Mutating a minibinder against CbpM

The target was the chaperone modulatory protein CbpM from Methylococcales.

Target sequence: MLQEKVFTGVILDENFRITLVEVCRIFEVSAERVIELVDQGVLEPQGGPEPTQWWFDAVAFERLRTALRLAQDLGVNPPGAALVLDLLEELRRTRR

Starting binder sequence: SRSDRRKIAFFALMNAAGNEIFRIKQEARAAAGTGGTGELTPEARATIARILAEMREFLRRFLEEMEEEEREERRRRQ

The two are predicted to dock like this:
């Protein structure tokens, strides 16, 4: 499952951009929650330094989706999610 | 189930490692508030690298074990 997503996700949509407001609507989370995840290293926003200036690419969108599932299903906290996501992306880059 | 307990134990370990890495980074941020640069010391960088190497190996083994279980389960259904 995870290897399949890494394999099929080699080519990312460079035009994918989603704002903080859109993220909050899609995932039904507060802006404060997203800001916390950025501060904890789970998400890396693009754009300016202020949250109103942020946008997220497809990689960040998928990281958020996965982090929320890890928290809900397995009780993984934000620092743990950041670690897991970083390691999974490393495996994706090695293609195995 | 046994598989569920393995997942819970593994991610509890990832929580602990993540917490330690985050704590080290927060200490560097606190130093910046006292006039320091906020950059990680060479010692802190080495500690984080060691934790990452250990967790990388644990994750690899965990995924290999899950894949092995999926292959065996598929065989039992055929």
């Amino acid at each position: 499952m995870l290897q399949e997503k890494v394999f099929t996700g080699v080519i990312l949509d460079e035009n994918f951009r989603i704002t903080l407001v859109e993220v909050c609507r899609i995932f039904e989370v507060s802006a404060e929650r997203v800001i916390e995840l950025v501060d904890q290293g789970v998400l890396e926003p693009q754009g300016g330094p202020e949250p109103t200036q942020w946008w997220f690419d497809a990689v960040a969108f998928e990281r958020l989706r996965t982090a929320l599932r890890l928290a809900q299903d397995l009780g993984v906290n934000p620092p743990g999610a950041a670690l897991v996501l970083d390691l999974l992306e490393e495996l994706r880059r090695t293609r195995r | 189930s046994r598989s569920d307990r393995r997942k819970i134990a593994f991610f509890a370990l990832m929580n602990a490692a993540g917490n330690e890495i985050f704590r080290i980074k927060q200490e560097a941020r606190a130093a910046a508030g006292t006039g320091g640069t906020g950059e990680l010391t060479p010692e802190a960088r080495a500690t984080i690298a060691r934790i990452l190497a250990e967790m990388r190996e644990f994750l690899r083994r965990f995924l290999e074990e899950m894949e092995e279980e999926e292959r065996e389960e598929r065989r039992r259904r055929q």

All structures, and all verdicts on whether a mutation strengthened, weakened or preserved binding, were computed rather than measured.

The first mutant was N15I. Asn15, on the binder's first helix, hydrogen-bonded to the target's backbone at Gly75 and Asn77 and rested against Val76 and Asn77 in the same loop. Compared with the starting design, N15I was predicted to be a far weaker binder. No reliable bound arrangement emerged for it. Isoleucine's side chain cannot form hydrogen bonds, so it probably lost the grip on the loop. The starting design remained the current lead.

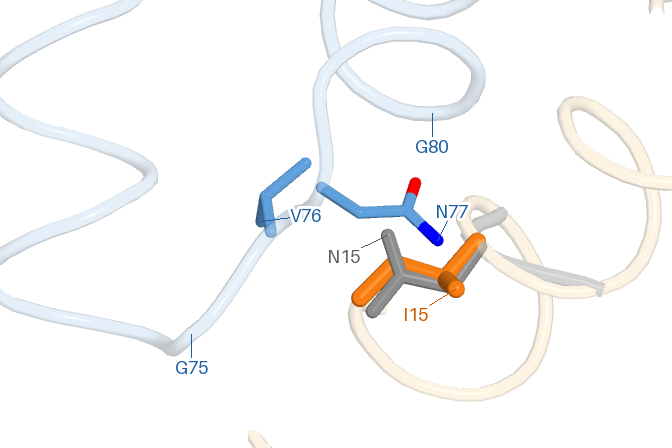
N15I laid onto the starting design's pose, with the old side chain in gray, the new one in orange, and target residues Gly75, Val76, Asn77 and Gly80 in blue. Only one of the repeated predictions is pictured each time, with dashes for its possible hydrogen bonds; only those that persist from model to model count as bonds in the text.

L52R changed a leucine on the binder's second helix that only grazed the target's Leu83 and Leu87. This mutant's affinity was estimated to be higher than that of the current lead, which it replaced. Arg52 formed salt bridges with the target's Asp86 and Glu90, suggesting that a long, positive side chain could use acidic neighbors that leucine could not. The binder's Ile21 and Arg56 also gained contacts with the target's Leu83 and Leu91, respectively.

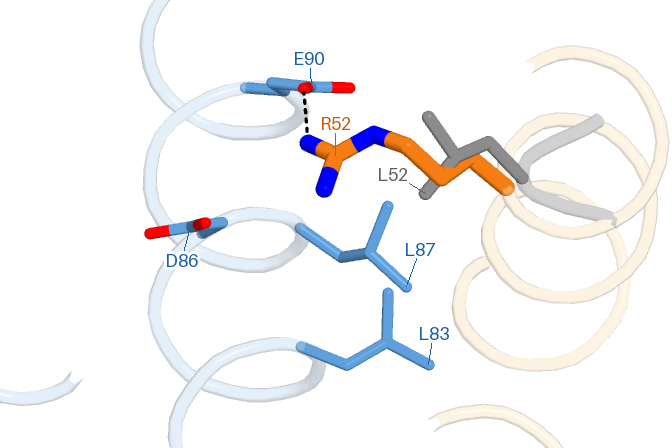
L52R with target residues Leu83, Asp86, Leu87 and Glu90.

F11Y+R29G altered two positions on the binder's first helix. Phe11 sat against the target's Leu70, Leu74, Val76 and Val84, while Arg29 only brushed the target's Asp39. The double mutant seemed, in the predictions, to bind less strongly than the current lead. Tyr11 kept only the Leu74 contact, and Gly29 had no lasting partner. A polar hydroxyl may have suited the greasy patch poorly, but this mutant alone could not separate the two mutations.

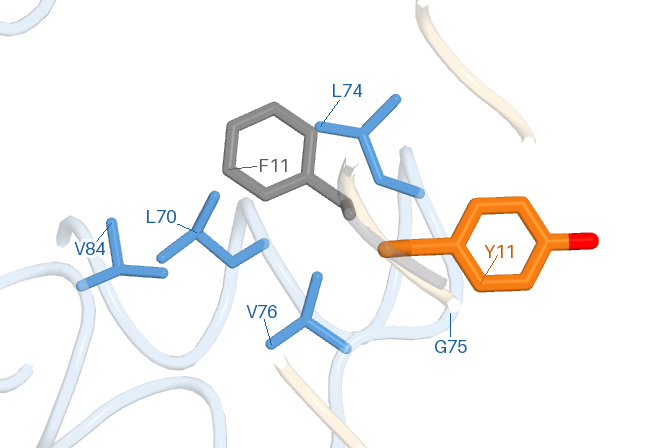
F11Y with target residues Leu70, Leu74, Val76 and Val84.

L63F enlarged a leucine on the binder's second helix that lay just within reach of the target's Leu88 and Leu91. Its predicted effect was to reduce binding relative to the current lead. Phe63 did settle against Leu88, so the contacts did not explain the loss.

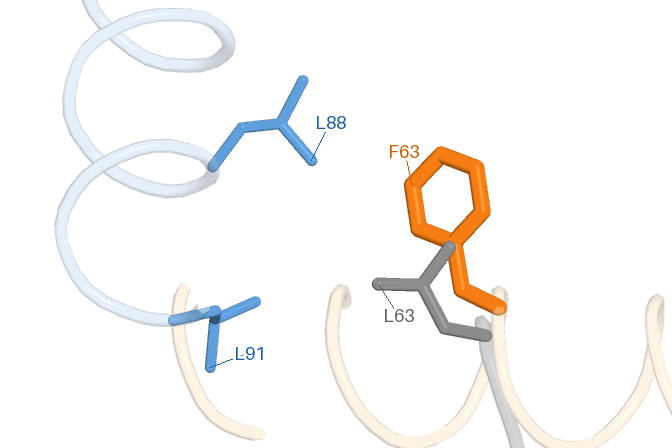
L63F with target residues Leu88 and Leu91.

N15L put leucine in place of the binder asparagine that hydrogen-bonded to the target's Gly75 and Asn77. Modelling suggested that it rendered the binder far less potent at binding than the current lead. The mutant could not be placed on the target with confidence. Leucine is close to asparagine in size and shape, which pointed to the missing amide as the cause.

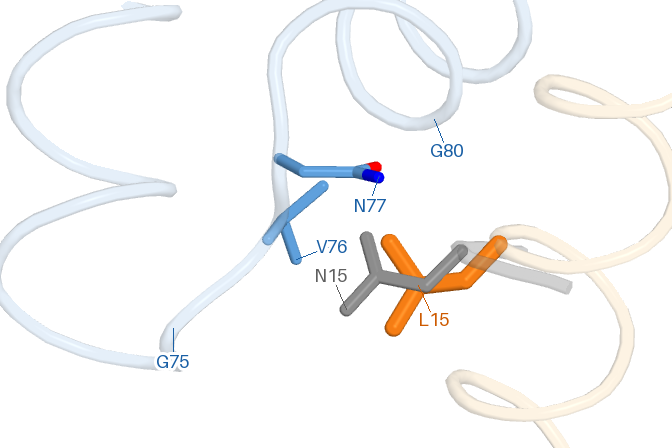
N15L with target residues Gly75, Val76, Asn77 and Gly80.

A17L added bulk on the binder's first helix, where Ala17 made glancing contact with the target's Leu83. The mutant was predicted to lose a great deal of affinity against the current lead. Leu17 engaged Leu83 no more than alanine had, and the binder's Phe11 lost touch with the target's Leu70. The larger side chain may have shifted how the helix sat, though these small changes hardly accounted for so large a drop.

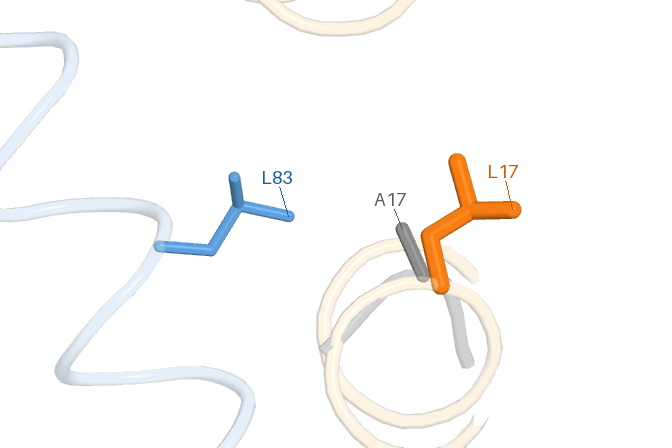
A17L with target residue Leu83.

F11Y was then tried alone, adding a hydroxyl to the binder ring that lay against the target's Leu70, Leu74, Val76 and Val84. As a variant of the current lead, it was computed to be a weaker binder. Tyr11 held on to Leu74 and Val76 but lost Leu70 and Val84, so it probably occupied the site without fitting it as well. Tyrosine was thus enough to lower predicted binding without R29G.

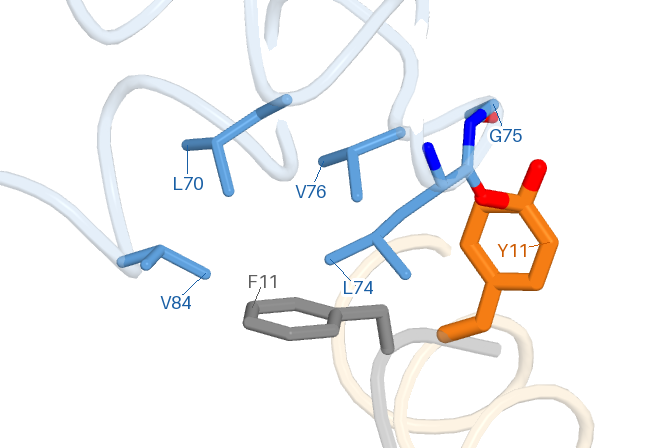
F11Y with target residues Leu70, Leu74, Val76 and Val84.

N15V placed valine where the binder's Asn15 bonded to the backbone of the target's loop. Its affinity was estimated to be far below that of the current lead, and its position on the target was left uncertain. Like isoleucine, valine is nonpolar and branches close to the main chain, and it presumably offered the loop's polar groups nothing to pair with.

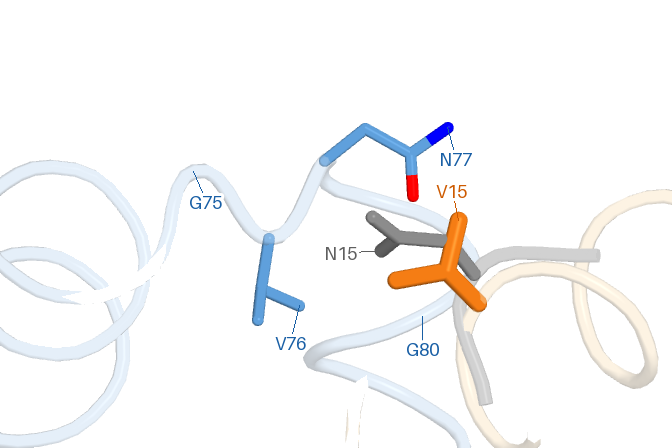
N15V with target residues Gly75, Val76, Asn77 and Gly80.

R56H changed Arg56 on the binder's second helix, which lay along the target's Leu87 and Leu91 and formed a salt bridge with its Glu90. The modelled mutant appeared to bind less strongly than the current lead. His56 preserved the leucine contacts but not the salt bridge, most likely because histidine is shorter and largely uncharged at neutral pH.

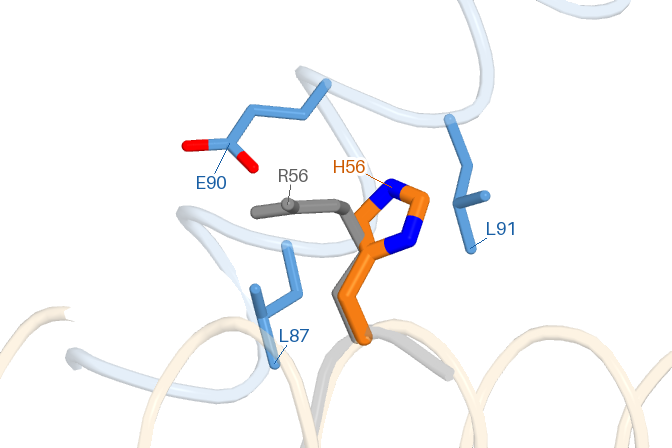
R56H with target residues Leu87, Glu90 and Leu91.

N15H substituted a polar ring for the binder amide that bonded to the target's Gly75 and Asn77. The mutation was expected to leave the binder far less potent at binding than the current lead. No convincing complex was obtained. Histidine can form hydrogen bonds, so polarity alone was apparently insufficient, and its ring may have been too bulky or badly angled for the loop.

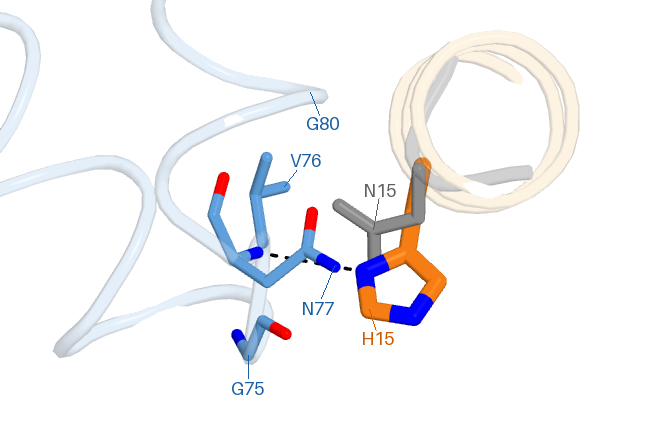
N15H with target residues Gly75, Val76, Asn77 and Gly80.

I8R put a charge on the binder's first helix, where Ile8 skimmed the target's Leu74. The mutant gained predicted affinity and became the current lead, now carrying I8R+L52R. Arg8 made no persistent contact with the target, so the interface offered no explanation. One possibility is that arginine suited a solvent-facing position better than a hydrophobic side chain did.

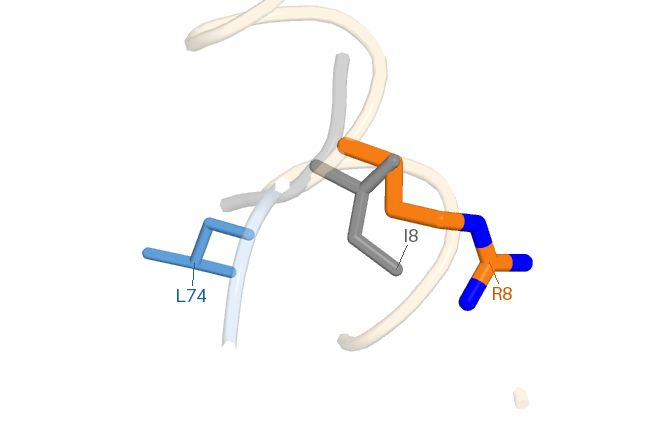
I8R with target residue Leu74.

F11L swapped in a smaller hydrophobic residue for the binder's Phe11, which touched the target's Leu70, Leu74, Val76 and Val84. It was predicted to be a weaker binder than the current lead. Leu11 reached only Leu74 and Val76. Like tyrosine, it seemed to take up room at the patch without reproducing phenylalanine's fit.

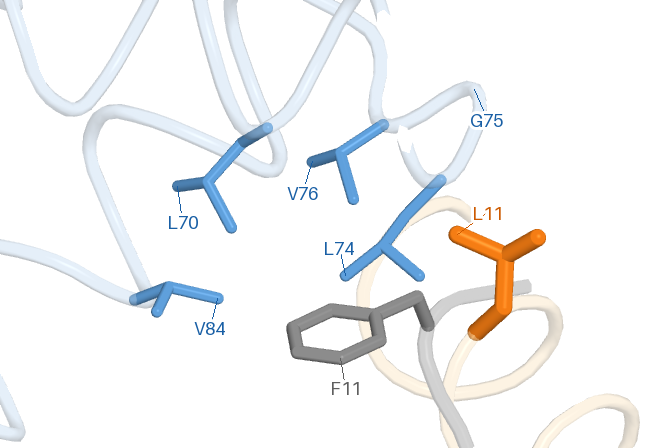
F11L with target residues Leu70, Leu74, Val76 and Val84.

N15L was tried again, now alongside Arg8, with the binder's Asn15 still bonded to the target's Gly75 and Asn77 beforehand. Its estimated affinity was far lower than that of the current lead. Once more there was no trustworthy bound structure, suggesting that I8R had not eased the dependence on those hydrogen bonds.

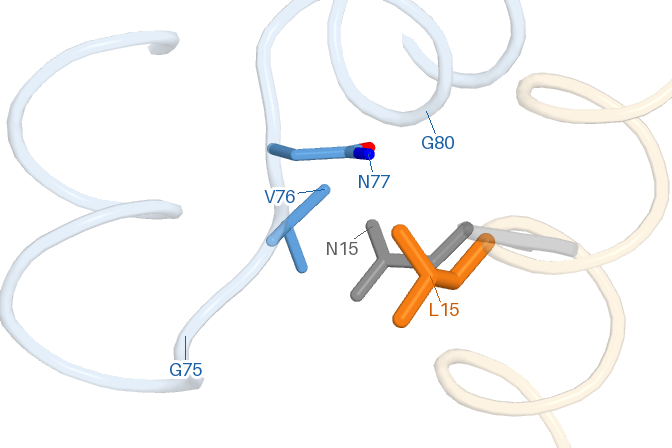
N15L with target residues Gly75, Val76, Asn77 and Gly80.

F22S removed an aromatic ring from the binder's first helix, where it leaned on the target's Gln40 and Pro79. In the predictions, this mutant seemed to bind more strongly than the current lead, and it was carried forward. Ser22 stayed against Pro79 and formed a hydrogen bond with Gln40. A small hydroxyl was plausibly a better partner for glutamine's polar amide than a large nonpolar ring had been.

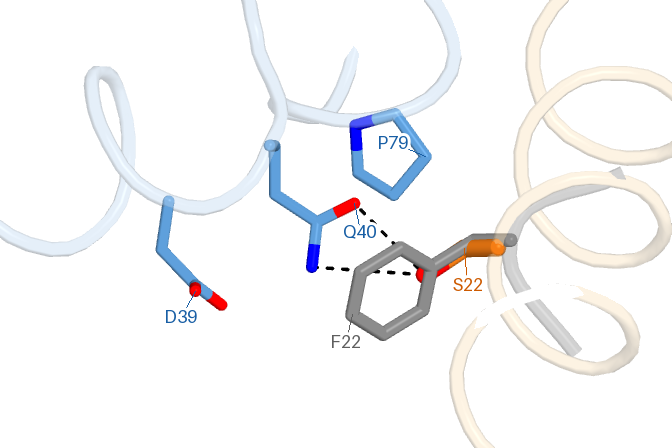
F22S with target residues Asp39, Gln40 and Pro79.

F11G+R56K changed both binder helices. Phe11 had covered the target's Leu70, Leu74, Val76 and Val84. Arg56 had lain against the target's Leu87 and Leu91, with a salt bridge to its Glu90 and, in this design, a hydrogen bond to its Thr94. The computed effect of the pair was to improve binding, making this mutant the current lead.

Lys56 retained the leucine contacts and the salt bridge, though not the bond to Thr94. Gly11 scarcely met the target's Leu74 and Val76, but the binder's Phe10 and Phe62 now pressed against Leu74. Meanwhile, the binder's Ser22 and Arg60 lost their respective contacts with the target's Pro79 and Leu91. Removing the side chain at position 11 may have let other rings move in, which tyrosine and leucine would have obstructed. Neither mutation was tried alone, however, so neither could be given the credit.

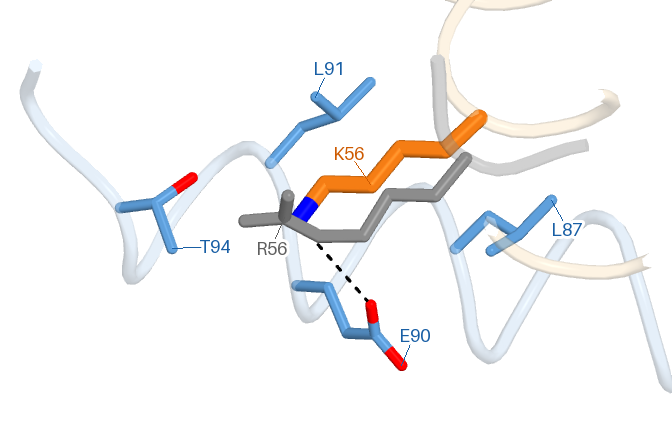
R56K with target residues Leu87, Glu90, Leu91 and Thr94.

K7R exchanged one positive residue for another on the binder's first helix, where Lys7 rested on the target's Leu74. It was predicted to leave the binder about as potent at binding as the current lead, and it was not kept. Arg7 made the same contact, probably because either side chain can lay its hydrocarbon stem against a leucine.

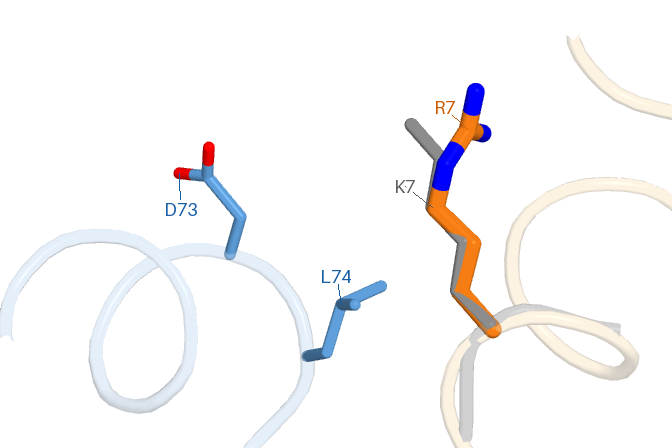
K7R with target residues Asp73 and Leu74.

N15D turned the binder's Asn15 amide, hydrogen-bonded to the target backbone at Gly75 and Asn77, into a carboxylate. The mutant lost predicted affinity relative to the current lead, though less severely than the other mutants at this position. Asp15 still sat against the target's Val76 and Asn77 and bonded to the Asn77 backbone, but the bond to Gly75 was gone. The likely reason is that aspartate shares asparagine's shape and can accept a hydrogen bond, but cannot donate one to a backbone carbonyl.

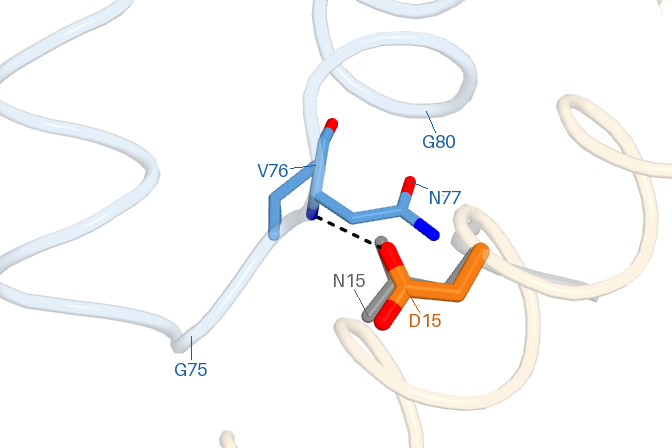
N15D with target residues Gly75, Val76, Asn77 and Gly80.

The best design overall carried I8R+F11G+F22S+L52R+R56K. It was predicted to bind far better than the starting design, and its interface was modelled with confidence.

Final binder sequence: SRSDRRKRAFGALMNAAGNEISRIKQEARAAAGTGGTGELTPEARATIARIRAEMKEFLRRFLEEMEEEEREERRRRQ

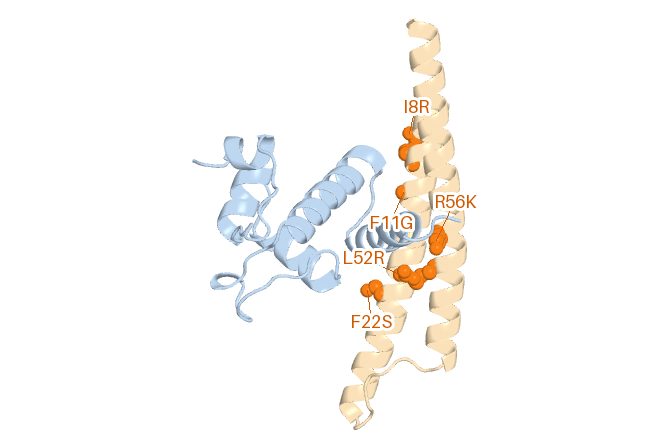
The whole final complex, with the target in pale blue, the binder in pale orange, and the side chains that differ from the start as orange spheres.

Above all, the predictions favored asparagine at binder position 15, whose amide paired with the target backbone at Gly75 and Asn77, with the binder's Asn19 also bonding to Asn77. They favored long, positive side chains at positions 52 and 56, facing the target's acidic Asp86 and Glu90, and a small polar one at position 22, beside the target's Gln40. Arginine was preferred to isoleucine at position 8. Hydrophobic contact came from the binder's Met14, Ile21, Met55 and Leu59, none of them varied, which covered the target's Leu83, Val84, Leu87, Leu88 and Leu91.

Around the target's Leu74, the predictions favored aromatic contact, either from the binder's Phe11 or, with F11G+R56K, from its Phe10 and Phe62. They argued against nonpolar, bulky or acidic replacements for the binder's Asn15, and against tyrosine or leucine at position 11, leucine at 17, histidine at 56 and phenylalanine at 63.